User: The target is a polyketide cyclase/dehydrase/lipid transport protein from Rudaeicoccus suwonensis.

Target sequence: MLGSVKPLVVQAYSTASVDRLWEVVTDWNRHGSYFPLTTMRIEPGAPGVGQEFAGTTAVGPVRFVDSMVVTQWQPPGRDGCFAIRKTGRLLAGTATVRVQPEGDGSRITWTTDAGPRPQWLGRIVAPVSRVAGRLIYGRVVTGMAKAAARDD

Starting binder: DDDDDEEEKRRRARRLFRLMVGAYRRARRRVRARASDGDELRELVRRLTMAYIVIFLAAIEEILR

Modelled complex:
């Protein structure tokens, strides 16, 4: 177990269709644009379970790589859902992203149950990381919702 | 009015910076006490420093919005 606190859950509404929101949230190349100082590398392969990608965050000469693999992939019929597992040295845990119809548009729900390696570091940083996670991931889902609406 | 708003944003940013530096220093001390050797200490301090910079930049962007 990660020594993590409760999973972080953030949501946003979009006026875009579920299908359009799904396209936005699964475009791994866009993900870097929603996170501070982060660029993406996507391993070759088809979308779906087993697809690997990584975000690299850089501040000056210091670079950290956050690697992950898709473990669940359900494109929308009605709801869409994917999950990832962290595979790198820095973070452990999982995240799940769900998109669903809501009113005339759609909703993204992003659930993260992840923390740093080693586990004891998670306890030390938990107070700050919980606030920061809510801030950062909240902005991510809002950004994706807006991008989907603009493109739709 | 706009000048007052900008000055308030600057005050909030300065307070945030002080709080973040304090929190970072406290976390760094706890890591130093727990790290098993110098290599682990250097690596975990690198991670901690990066994380706090990224968090600070994200929070500053919110204040200045």
């Amino acid at each position: 177990m990660l020594g993590s606190v409760k999973p972080l859950v953030v949501q946003a509404y979009s006026t875009a269709s579920v299908d359009r929101l799904w396209e936005v949230v699964t475009d791994w190349n866009r993900h870097g644009s929603y996170f501070p100082l982060t660029t993406m590398r996507i391993e070759p392969g088809a979308p779906g379970v087993g697809q690997e990608f990584a975000g690299t965050t850089a501040v000056g000469p210091v670079r950290f790589v956050d690697s992950m693999v898709v473990t669940q992939w359900q494109p929308p019929g009605r709801d869409g859902c994917f999950a990832i597992r962290k595979t790198g040295r820095l973070l452990a845990g999982t995240a799940t992203v769900r998109v669903q119809p809501e009113g005339d548009g759609s909703r993204i729900t992003w659930t993260t149950d992840a923390g740093p390696r080693p586990q004891w570091l998670g306890r030390i940083v938990a107070p700050v990381s919980r606030v920061a996670g809510r801030l950062i991931y909240g902005r991510v889902v809002t950004g994706m919702a807006k991008a989907a609406a603009r493109d739709d | 009015d706009d000048d007052d708003d900008e000055e308030e944003k600057r005050r909030r940013a300065r307070r945030l910076f002080r709080l973040m530096v304090g929190a970072y220093r406290r976390a760094r001390r706890r890591v130093r006490a727990r790290a098993s050797d110098g290599d682990e200490l250097r690596e975990l301090v690198r991670r901690l420093t990066m994380a706090y910079i990224v968090i600070f930049l994200a929070a500053i962007e919110e204040i200045l919005r």

Advisor: All structures and binding effects discussed here are computed, not measured.

User: The first step is R47→S. In the binder's second helix, R47 packs against target F64 and L90, hydrogen-bonds to the R117 backbone and lies near the like-charged R89. What happens?

Advisor: Predicted affinity is much lower, and no reliable pose emerges. Serine is probably too short to reach those partners. The starting design remains the incumbent, the best so far.

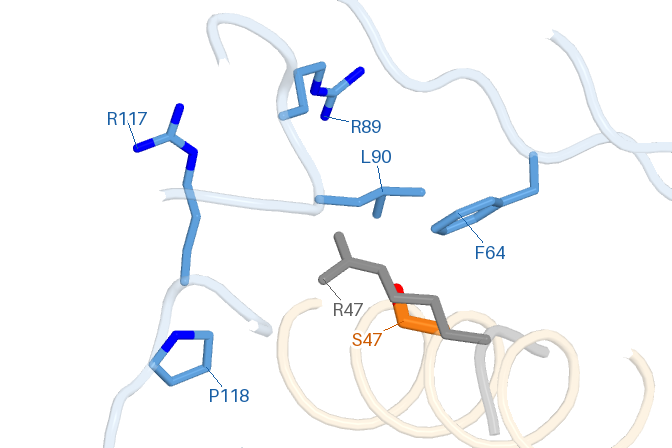
R47→S near target F64, R89, L90 and R117, with the old side chain gray, the new one orange and target residues blue. In every panel, a dashed line is a polar contact in that particular model; a bond that most other predictions lack is treated as absent in the text.

User: What about L44→A? This second-helix leucine rests on target P118 and W120.

Advisor: It is a poorer predicted binder and is dropped. Alanine keeps W120 but loses P118. Binder M20, V31 and E40 gain contacts, while R47 loses target F64 and M50 loses target T57 and A58. The smaller side chain seems to let the binder settle differently.

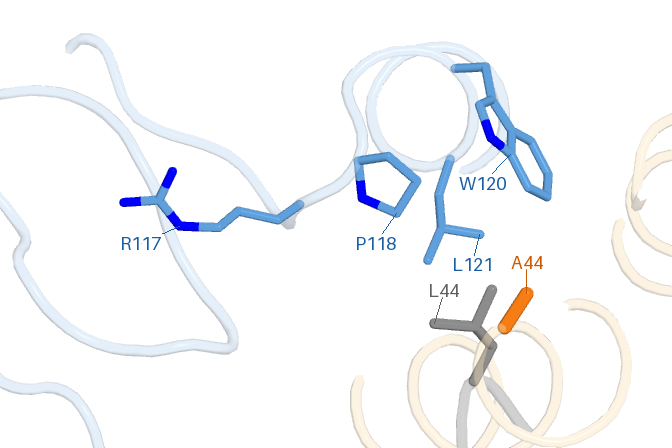
L44→A beside target P118 and W120.

User: And A35→P, in the loop between the binder's helices, where alanine grazes target W120?

Advisor: The incumbent stays, as predicted affinity falls sharply and the placement becomes uncertain. So faint a contact hardly explains that; proline may restrict the backbone where it has to turn.

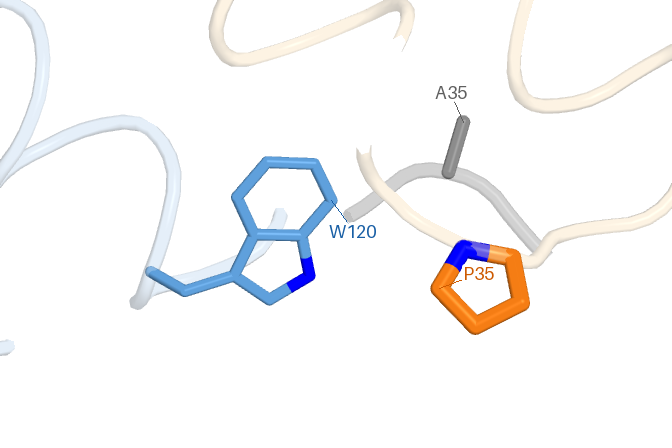
A35→P near target W120, with the variant laid onto the incumbent's pose.

User: Next is A27→L/L57→V. First-helix A27 brushes target I124, and second-helix L57 brushes target L37.

Advisor: Predicted affinity is lower, so neither is kept. L27 reaches target I124, V125 and V128, and binder R34 gains I124, but V57 has no stable partner. The added hydrophobic packing does not carry the pair, and the blame cannot be assigned to either substitution.

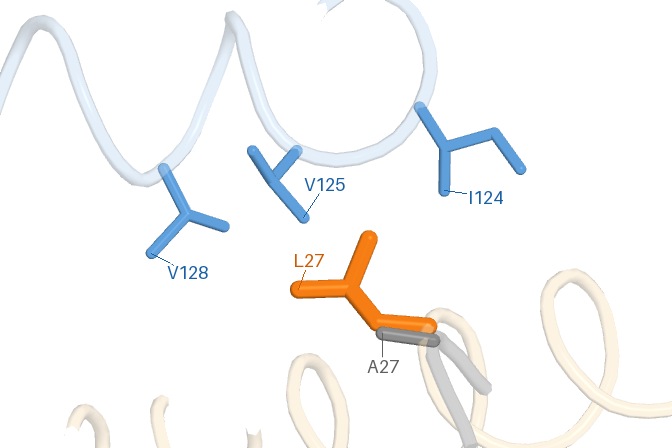
A27→L beside target I124, V125 and V128.

User: Late in the binder's second helix, E61 lies against target R139 and forms a salt bridge with it. How does E61→N fare?

Advisor: It is a far poorer predicted binder, with no dependable pose. Asparagine is shorter and neutral, so it presumably gives up both reach and attraction to the arginine.

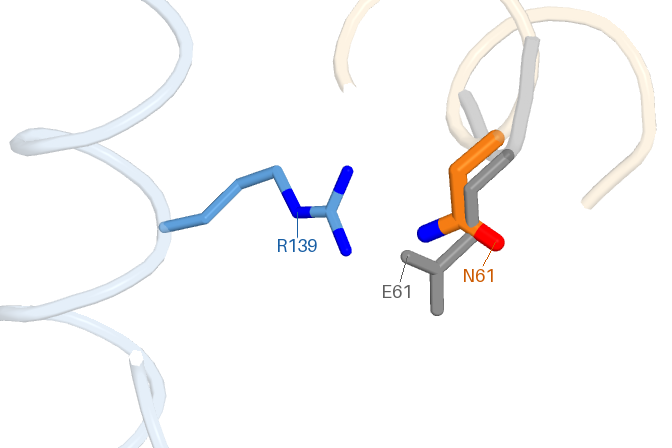
E61→N near target R139, with the variant laid onto the incumbent's pose.

User: What of L48→V? That second-helix leucine only skims target V125.

Advisor: Predicted affinity drops steeply, and the complex is left unresolved. The target contact offers little explanation. Valine branches close to the backbone and suits helices less well, so the binder's own fold may suffer.

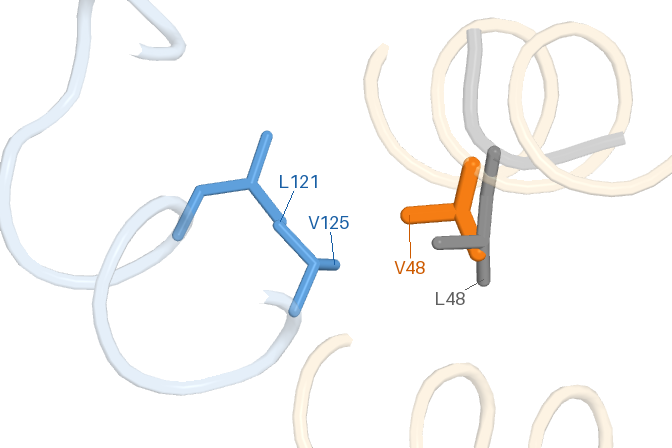
L48→V near target L121 and V125.

User: Suppose the substitution is R47→K, replacing the arginine that touches target F64, L90 and the R117 backbone.

Advisor: That gives a much poorer predicted binder that cannot be placed reliably. Positive charge alone is evidently insufficient. Arginine's broad, flat end may provide packing or hydrogen bonding that lysine cannot match.

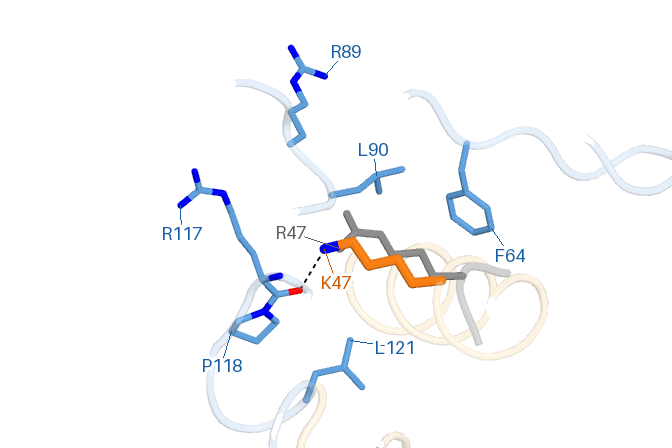
R47→K among target F64, R89, L90 and R117.

User: How about E61→Y, at the glutamate paired with target R139?

Advisor: Predicted affinity is far lower, with no trustworthy pose. An aromatic ring can stack against arginine, but here that apparently does not replace the negative charge.

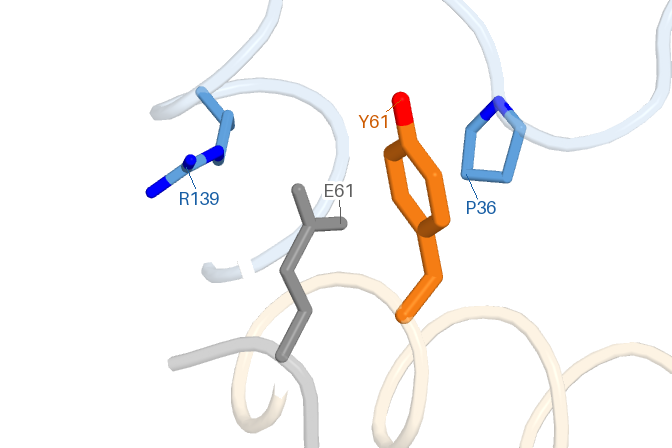
E61→Y near target P36 and R139.

User: Now Y52→I/V54→P, both in the second helix. Y52 contacts target V128, and V54 contacts target P36.

Advisor: The pair makes a much poorer predicted binder, and its position is uncertain. A mid-helix proline breaks backbone hydrogen bonding, making it a natural suspect, but losing the tyrosine ring could matter too.

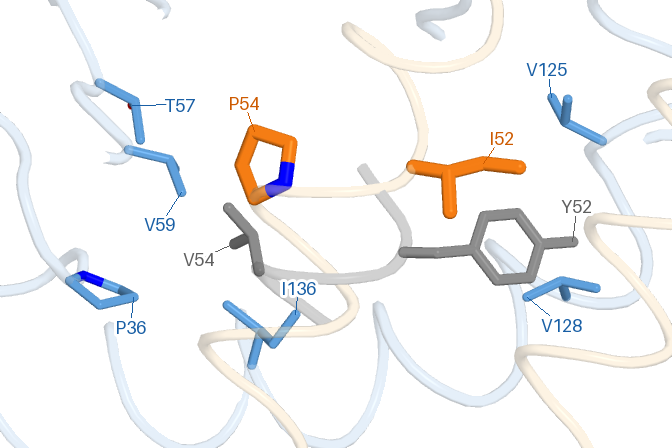
Y52→I/V54→P near target P36, V59 and V128.

User: What does R30→M/R46→E do? First-helix R30 leans on target I124, and second-helix R46 on target F64.

Advisor: It leaves predicted affinity much lower, without a credible pose. Both arginines may use their long stems to cover hydrophobic residues while their charged tips stay in water. The two effects cannot be separated here.

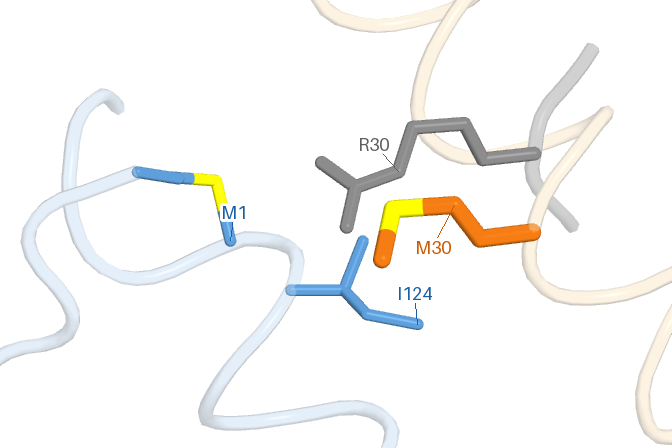
R30→M beside target I124.

User: Second-helix A58 touches target I136, and its backbone hydrogen-bonds to target R139. What follows from A58→Y?

Advisor: Predicted affinity is essentially unchanged, so the incumbent stands. Tyrosine keeps I136 and adds target P36, while the hydrogen bond and binder E61's salt bridge to R139 disappear. New packing may offset the lost polar contacts, which would mean that the bridge is not indispensable.

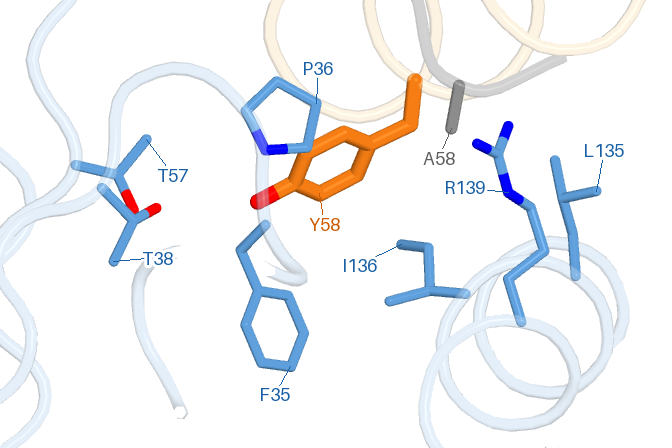
A58→Y among target P36, I136 and R139.

User: And A58→Q, at the same alanine beside target I136 and R139?

Advisor: This one is a far poorer predicted binder, with no settled placement. Since tyrosine fits, size is an unlikely cause. A polar amide may sit badly against this largely hydrophobic patch.

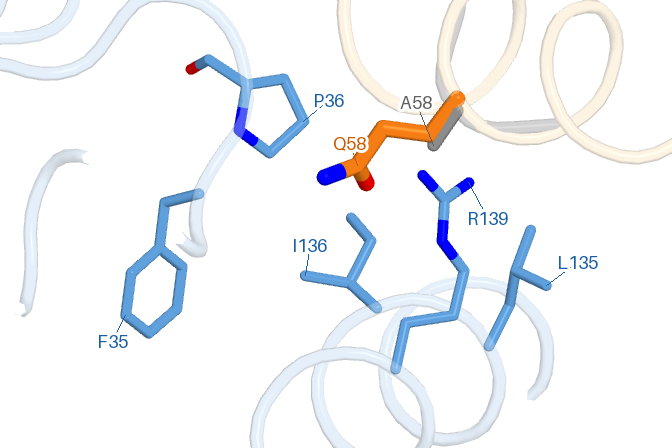
A58→Q near target P36, I136 and R139, with the variant laid onto the incumbent's pose.

User: Consider R34→D/E61→I. R34, in the first helix, lies on target W120, and E61 pairs with target R139.

Advisor: Predicted affinity is much lower, and no convincing pose appears. Aspartate probably cannot cover the tryptophan as arginine does, and isoleucine cannot form a salt bridge. Either or both could be responsible.

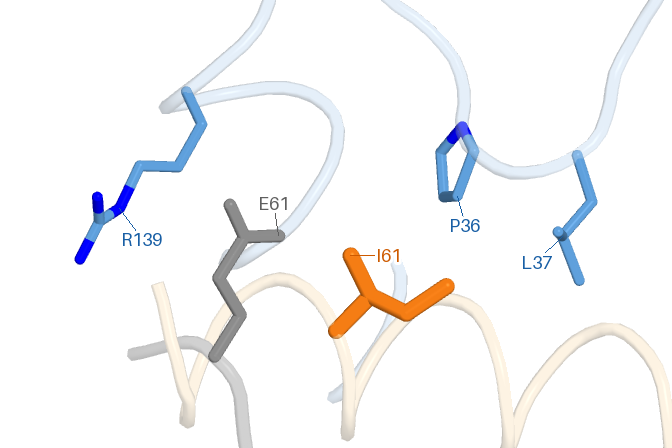
E61→I near target P36, L37 and R139.

User: What about R30→V, where the arginine meets target I124?

Advisor: The result is a much poorer predicted binder whose pose is in doubt. A hydrophobic neighbor does not guarantee that a hydrophobic substitution helps: valine has less reach and a weaker preference for helices.

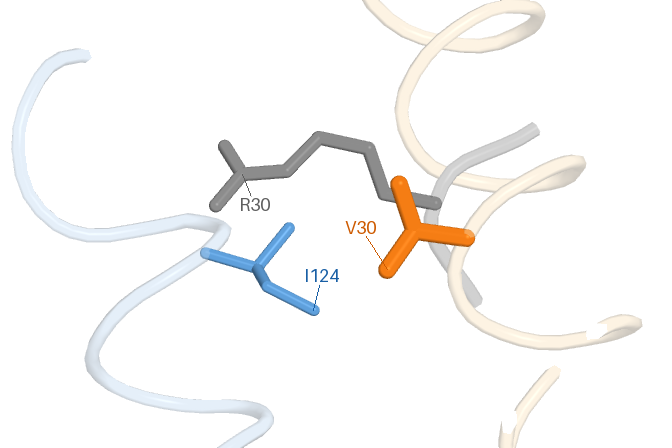
R30→V beside target I124.

User: Next comes V54→W, replacing the second-helix valine that touches target P36.

Advisor: Predicted affinity falls a long way. Tryptophan contacts target F35, T57 and I136 and hydrogen-bonds to T57, while binder M20 and R47 gain V128 and L121. However, the salt bridge from binder E43 to target R89 breaks, R47 loses F64, and M50 loses T57. The bulky ring may shift the helix at the expense of its other contacts.

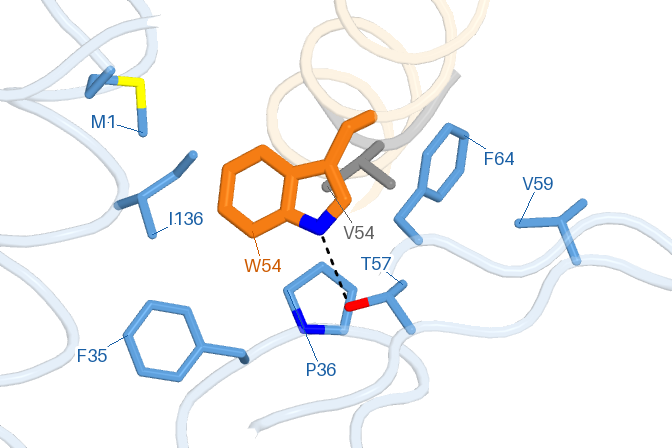
W54 from V54→W among target F35, P36, T57 and I136.

User: How does L44→A/L57→H compare? L44 rests on target P118 and W120, while L57 brushes target L37.

Advisor: It is a better predicted binder and becomes the incumbent. A44 keeps W120, and H57 packs against target V59. Binder M20, V31 and E40 gain target V128, I124 and W120, respectively, although E43's salt bridge, R47's contact with F64 and M50's with T57 are lost.

Because L44→A alone lowers predicted affinity, histidine appears to make the difference, perhaps by giving this end of the helix a firmer resting place. Whether it would help without A44 is untested.

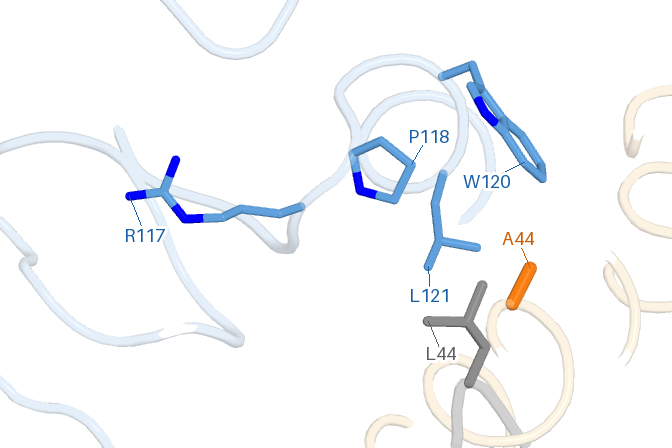
L44→A near target P118, W120 and L121.

User: On that incumbent, what does I55→S do? The second-helix isoleucine sits against target V128, S129 and A132.

Advisor: Predicted affinity is higher, and the substitution is carried forward. Serine only grazes those residues. Binder M20, L48 and V54 lose target V128, L121 and T57, respectively, but binder R46 gains a hydrogen bond to the target's R63 backbone. Removing bulk may let the helix seat more comfortably, though the contacts do not fully explain the gain.

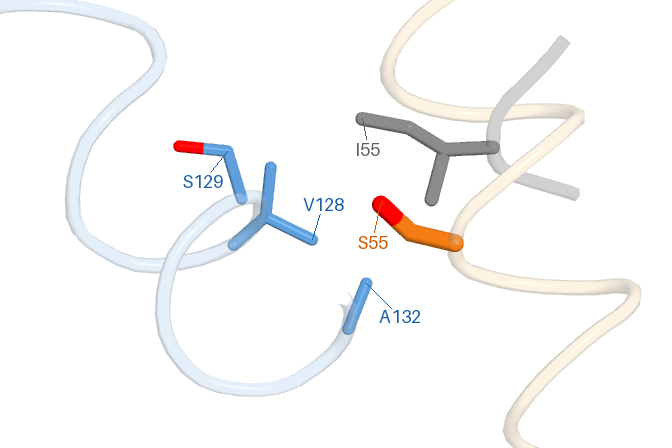
I55→S facing target V128, S129 and A132.

User: And E43→K/R47→Y? In the incumbent, second-helix E43 skims target L90, while R47 contacts L90 and L121 and hydrogen-bonds to the R117 backbone.

Advisor: Predicted affinity is about the same, so neither is adopted. Y47 spreads over target F64, L91, P116, L121 and V125 but lacks the hydrogen bond. K43 lies near the positive target R89, and binder A44 loses W120. Broader aromatic packing may balance these costs, although neither substitution is tested alone.

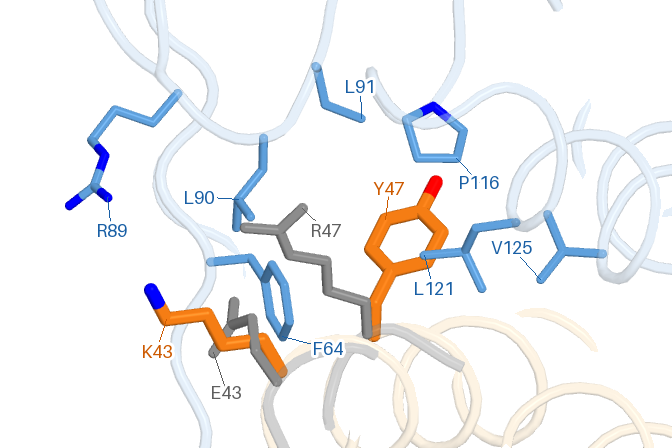
E43→K/R47→Y near target F64, R89, L91, P116, L121 and V125.

User: Which design comes out best overall?

Advisor: The one carrying L44→A/I55→S/L57→H, a much better predicted binder than the start, with a confidently modelled interface.

Its sequence: DDDDDEEEKRRRARRLFRLMVGAYRRARRRVRARASDGDELREAVRRLTMAYIVSFHAAIEEILR

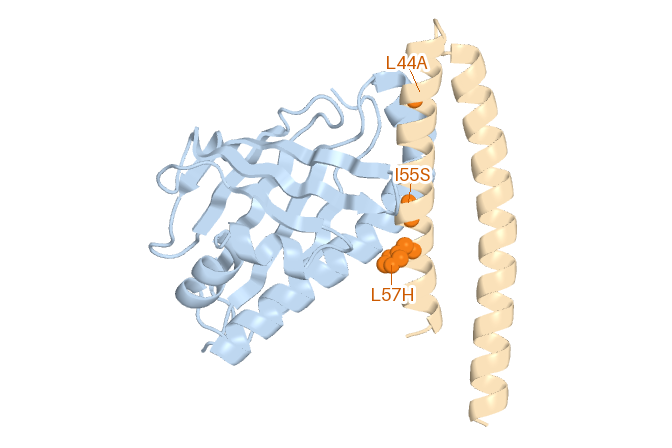
The final complex, with the target pale blue, the binder pale orange and the side chains that differ from the start as orange spheres.

User: What does this target want from a binder?

Advisor: The predictions favor two helices covering a largely hydrophobic surface, secured by a few polar contacts. Binder R30, V31, R34, E40 and A44 cover the target's W120 and I124 patch. Along the second helix, M50 meets target V62, R63 and F64, Y52 meets V128, and I53 meets V59, all suggesting a need for nonpolar surface.

Binder position 47 appears to need a long side chain with a broad end. Arginine reaches target L90, L121 and the R117 backbone, and tyrosine is tolerated alongside K43. Binder R46 adds a backbone hydrogen bond to target R63. Acidic side chains suit target R139, which pairs with both E61 and E62 in the final design.

The predictions also favor a small serine at binder position 55, facing target V128, S129 and A132, and histidine at 57, which ends up against target P36. Alanine at 44 is favored only in designs with that histidine. Position 58 accepts alanine or tyrosine against target I136.

They disfavor serine or lysine at 47, valine at 30 or 48, glutamine at 58, tryptophan at 54, proline at loop position 35 and neutral replacements for E61. Extra contacts help little if they unsettle the rest of the modelled interface.